Researcher: This site mixes oily helix surfaces with loop backbone that needs hydrogen-bond partners, and an antibody must satisfy both. The target is a microsporidian cytochrome b5 heme-binding domain-containing protein.

Target: MDLIRWSREKHRDPSFAPLTADEVSKHNRSDDCWIIMDGVVYDVTDFLRLHPGGVDTIMEYAGKDCTDAFNQAHGYINKNELLFNSIVGVVVER

Starting antibody Fv: VH: QVQLVQSGGGLVQPGGSLRVSCAASGFTLSHFNMDWVRQAPGKGFEWVGRSKNKKDGYTTEYAASVRGRFTISRHTSEDLLYLELNTVKTEDTAVYFCARALTLHFGIGVSLNLLPIWGQGTMVTVSS VL: DIQMTQSPSSVSASVGDRVIITCRASQGIDNELAWYQQKPGRAPRLLIYDADLLASGVPSRFSGRGSGTEFTLTINSLQPEDFATYYCQQLDNLPLTFGGGTKVEIK

Numbering runs sequentially along each chain, and antibody residues are marked heavy or light.

Modeller: All structures and binding effects here are a model's predictions, presumably reasonable but not measured.

Researcher: Heavy Phe106, in CDR-H3, lies against target Ile58, Tyr61, Cys66, Ala69 and Phe70, and makes a backbone hydrogen bond to target Thr57. Is binding impaired by p.Phe106Pro?

Modeller: Yes, predicted binding is impaired. No reliable placement emerges; proline probably cannot fill the space the aromatic ring occupies.

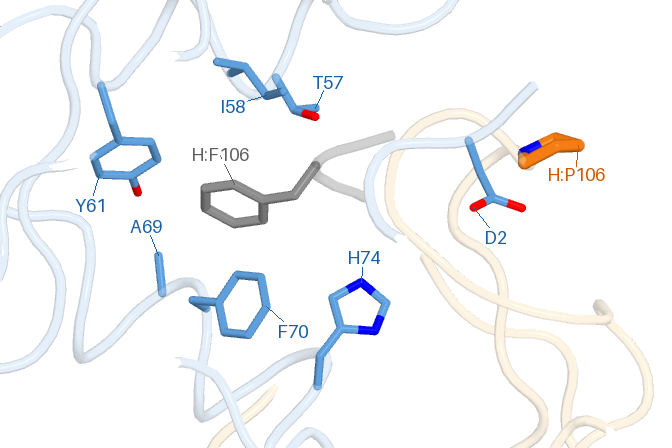
Heavy p.Phe106Pro, laid onto the parent's pose near target Ile58, Tyr61 and Phe70, with the old side chain gray, the new orange and target residues blue. Each close-up shows one of several predicted models, with close polar atoms joined by dashes; the text counts only contacts that most of the models share.

Researcher: Heavy Leu114, also in CDR-H3, rests on target Tyr76. Does p.Leu114Pro undermine what the parent sequence does well?

Modeller: Yes, the prediction is that it does. The pose becomes uncertain, perhaps because leucine's bulk supports the loop beside that tyrosine.

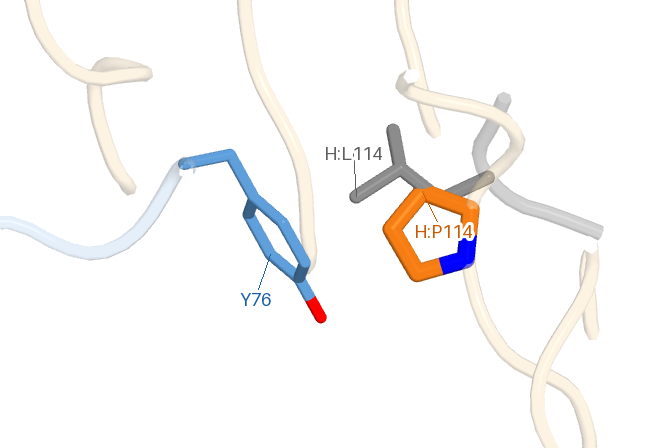
Heavy p.Leu114Pro beside target Tyr76.

Researcher: Heavy Phe32, in CDR-H1, grazes target Ala73. Would you expect p.Phe32Tyr to destabilise the complex?

Modeller: No, I expect it to be stabilised, and this design becomes the parent sequence. Tyrosine brushes target Gln72 and Ala73, while heavy Val110 gains a backbone hydrogen bond to target Asp2. The hydroxyl may suit this polar edge, though such faint contact explains little.

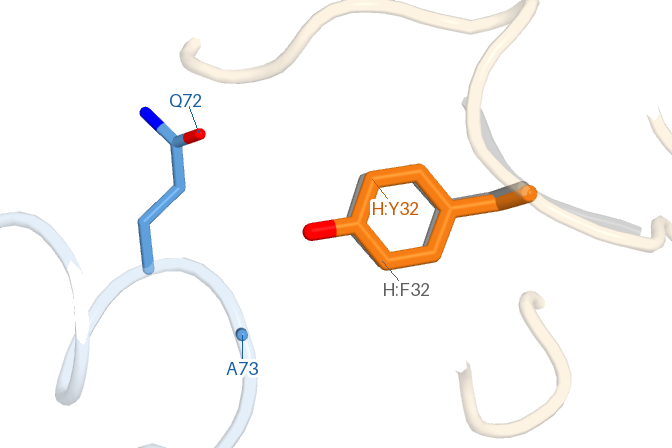
Heavy p.Phe32Tyr beside target Gln72 and Ala73.

Researcher: With heavy Tyr32 skimming those two residues, is binding impaired by p.Tyr32Ser?

Modeller: Yes, modelled binding is impaired, and the docking is unclear. Serine keeps a hydroxyl, so the ring's size or reach seems to matter.

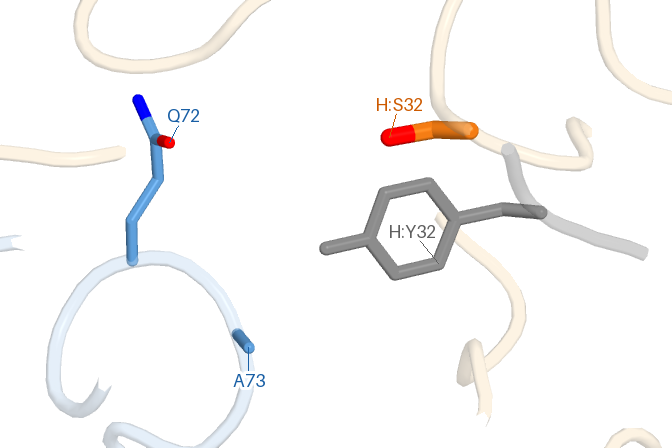
Heavy p.Tyr32Ser beside target Gln72 and Ala73.

Researcher: Heavy Phe106 still occupies the pocket around target Ile58, Tyr61 and Phe70. Does p.Phe106Leu undermine that fit?

Modeller: Yes, it is predicted to, leaving no dependable pose. Leucine is hydrophobic but smaller and not flat, so oiliness alone appears insufficient.

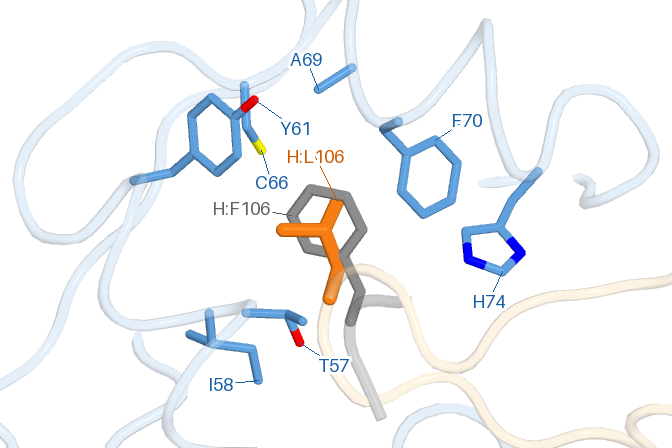
Heavy p.Phe106Leu among target Ile58, Tyr61 and Phe70.

Researcher: Heavy His105, in CDR-H3, touches target Thr57 and Ala73, with a backbone hydrogen bond to target His74. Would you expect p.His105Phe to destabilise the complex?

Modeller: No, predicted stability stays about the same, so the parent sequence stands. Phenylalanine keeps those interactions and adds target Tyr61, Ala69 and Phe70. However, heavy Phe106 trades target Ala69 for Leu3 and Ile35, and heavy Gly107 loses its hydrogen bond to target Leu3. Gains and losses seem to cancel.

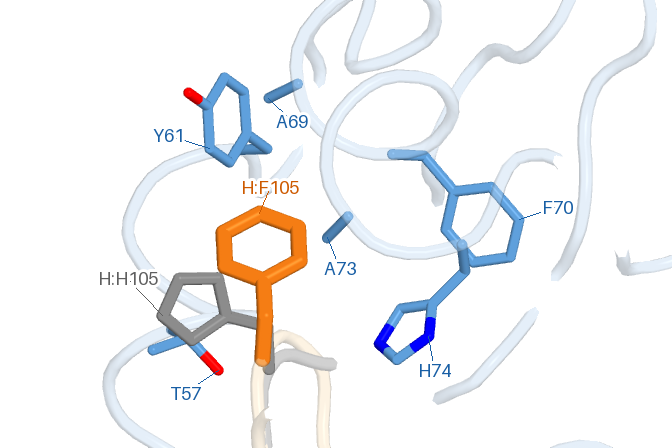
Heavy p.His105Phe among target Thr57, Tyr61, Ala73 and His74.

Researcher: Light Ala55, in CDR-L2, only just reaches target Tyr76. Is binding impaired by p.Ala55Leu?

Modeller: Yes, severely, in the prediction. The antibody finds no clear position; a larger side chain may crowd the tyrosine or distort the loop.

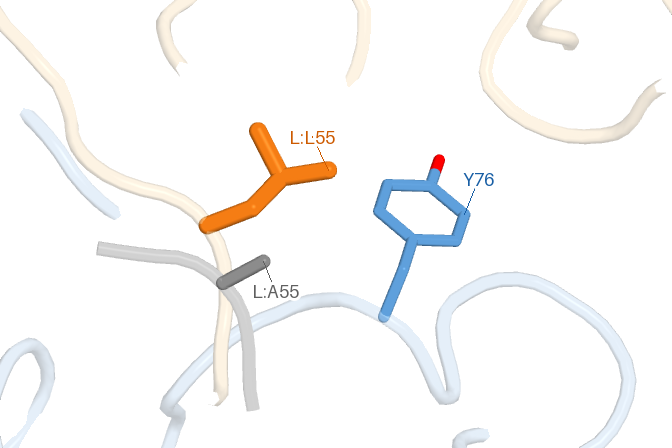
Light p.Ala55Leu beside target Tyr76.

Researcher: Light Tyr49, a framework residue, presses against target Tyr76. Does p.Tyr49Asn undermine the parent sequence?

Modeller: Yes, its predicted binding suffers greatly. No trustworthy pose remains, probably because a short polar amide cannot replace a broad aromatic surface.

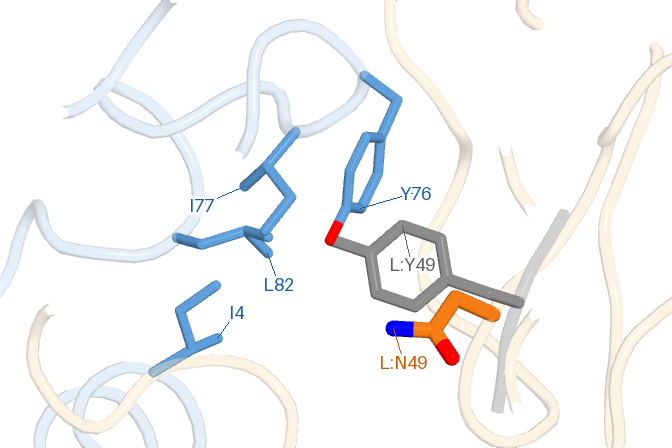
Light p.Tyr49Asn near target Ile4, Tyr76, Ile77 and Leu82.

Researcher: Heavy Gly109, in CDR-H3, has slight contact with target Asp2. Would you expect p.Gly109Lys to destabilise the complex?

Modeller: No, the computed complex is stabilised, and we carry this substitution forward. Lysine lies against target Asp2 and makes a backbone hydrogen bond to it, while heavy Ile108 gains contact with target Leu3. Light Asp52 loses its salt bridge to target Arg8, and light Leu53 also leaves that arginine. Opposite charges may help lysine here, although it shows no salt bridge.

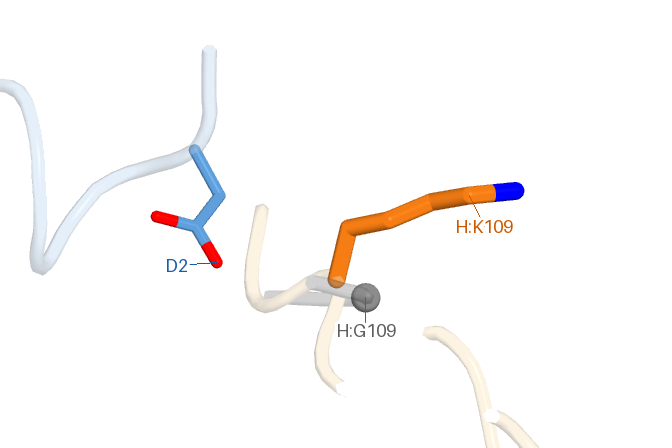
Heavy p.Gly109Lys beside target Asp2.

Researcher: Light Glu32, in CDR-L1, makes no lasting target contact. Is binding impaired by p.Glu32Asp?

Modeller: Yes, it is predicted to weaken. Aspartate makes no lasting contact either, and heavy Leu104 newly meets target Gly54. These contacts do not explain the decline.

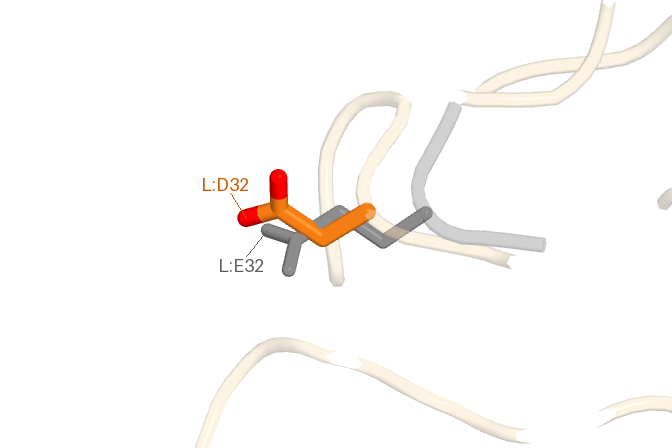
Light p.Glu32Asp, with no target residue close enough to draw.

Researcher: Heavy Phe106 remains against target Thr57, Ile58, Tyr61, Cys66, Ala69 and Phe70. Does p.Phe106Ile undermine that arrangement?

Modeller: Yes, and the predicted loss is large. The placement is unresolved, as with proline and leucine, suggesting that this pocket prefers a large, flat ring.

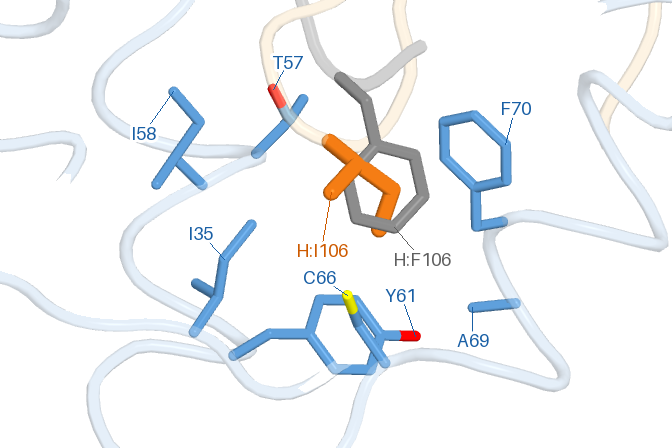
Heavy p.Phe106Ile among target Ile58, Tyr61 and Phe70.

Researcher: Heavy Gly107, in CDR-H3, hydrogen-bonds backbone to backbone with target Leu3. Would you expect p.Gly107Phe to destabilise the complex?

Modeller: Yes, I expect strong destabilisation. The model settles on no arrangement. Glycine probably permits a close approach or backbone bend that phenylalanine prevents.

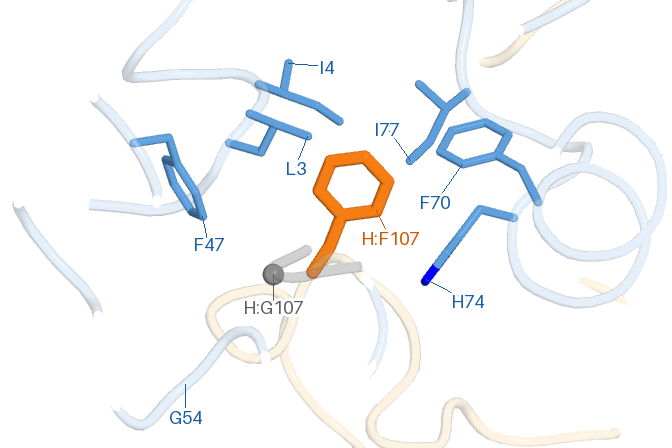
Heavy p.Gly107Phe near target Leu3, Phe47, Phe70 and His74.

Researcher: Heavy Val110, in CDR-H3, now grazes target Asp2 and Tyr76. Is binding impaired by p.Val110Leu?

Modeller: Yes, modelled binding is greatly impaired, even though leucine sits against target Ile4 and Tyr76. The contacts don't account for this; valine's compact, branched shape may hold the loop better.

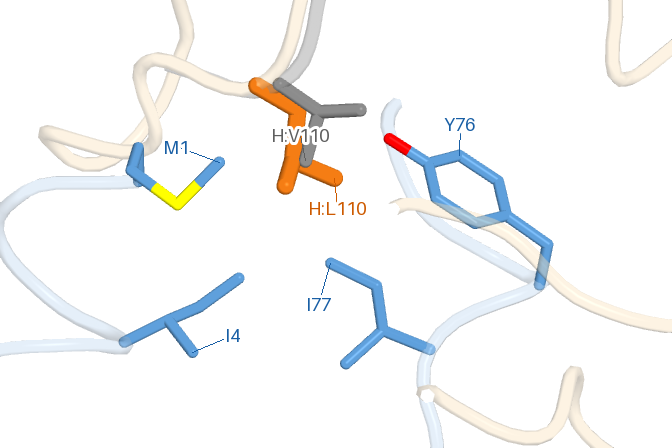
Heavy p.Val110Leu near target Ile4, Tyr76 and Ile77.

Researcher: Heavy Leu114 still leans on target Tyr76. Does p.Leu114Ala undermine the parent sequence?

Modeller: Yes, sharply, according to the prediction, and the pose is doubtful. Alanine and proline both remove leucine's bulk, so lost packing is a plausible shared cause.

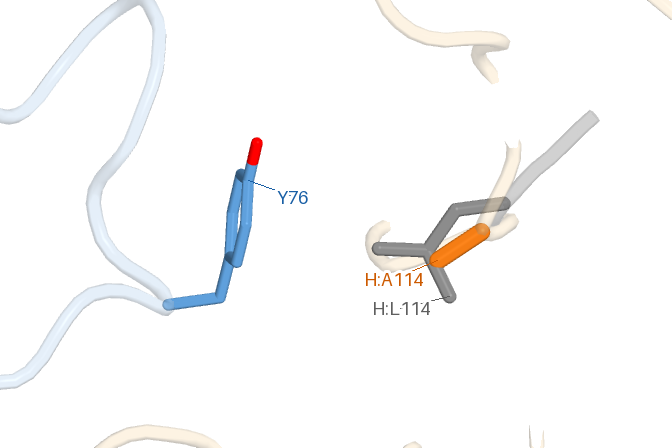
Heavy p.Leu114Ala beside target Tyr76.

Researcher: Heavy Leu102, in CDR-H3, also lies against target Tyr76. Would you expect p.Leu102Pro to destabilise the complex?

Modeller: No, the predicted complex is much more stable, and this substitution stays. Proline only brushes target Tyr76, and heavy Leu114 loses contact with it. Meanwhile heavy Ile108 gains target Phe70, and light Ala55 makes a backbone hydrogen bond to target Asn78. Proline may fix the loop in a shape that seats both chains better.

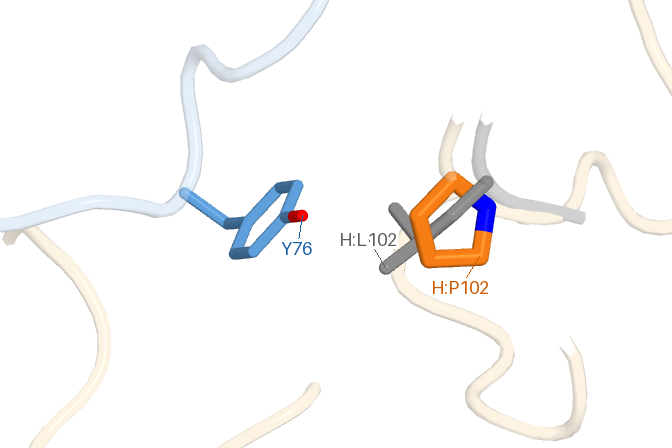
Heavy p.Leu102Pro beside target Tyr76.

Researcher: Which design comes out best overall?

Modeller: The one with heavy p.Phe32Tyr/p.Leu102Pro/p.Gly109Lys. Its predicted binding is far better than the starting antibody's, and its interface is modelled with confidence.

Final sequence: VH: QVQLVQSGGGLVQPGGSLRVSCAASGFTLSHYNMDWVRQAPGKGFEWVGRSKNKKDGYTTEYAASVRGRFTISRHTSEDLLYLELNTVKTEDTAVYFCARAPTLHFGIKVSLNLLPIWGQGTMVTVSS VL: DIQMTQSPSSVSASVGDRVIITCRASQGIDNELAWYQQKPGRAPRLLIYDADLLASGVPSRFSGRGSGTEFTLTINSLQPEDFATYYCQQLDNLPLTFGGGTKVEIK

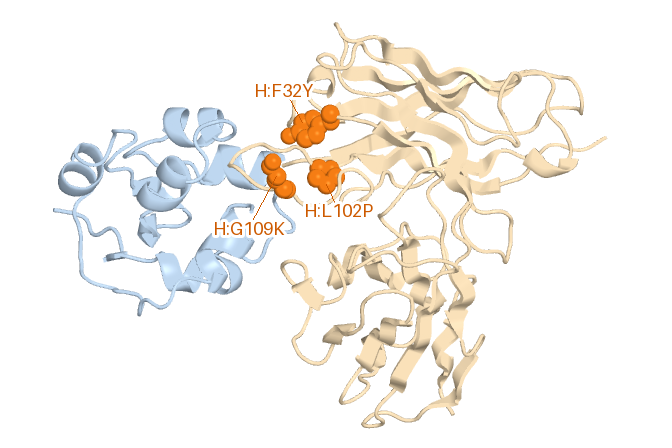
The whole final complex, with the target pale blue, the antibody pale orange and side chains that differ from the start as orange spheres.

Researcher: What does this target want from a binder?

Modeller: The predictions favor a hydrophobic CDR-H3 tip: aromatic heavy Phe106 among target Ile58, Tyr61 and Phe70, tiny heavy Gly107 beside target Leu3, and aliphatic heavy Ile108 against target Leu3, Ile4, Phe70, His74 and Ile77. Heavy position 105 accepts histidine or phenylalanine.

Target Tyr76 is a second anchor, cradled by light Tyr49, light Leu46 and heavy Pro116, while CDR-L2 hydrogen-bonds to target Tyr76 and Asn78. At the edges, heavy Arg100 bonds to the backbone of target Gln72 and Ala73, and the predictions favor heavy Tyr32 nearby and heavy Lys109 at target Asp2. They also favor proline at heavy 102, though not at heavy 106 or 114.

They argue against removing the rings at heavy 32, heavy 106 or light 49, shortening heavy Leu114 or light Glu32, and enlarging heavy Gly107, heavy Val110 or light Ala55, even where a bigger side chain adds contacts.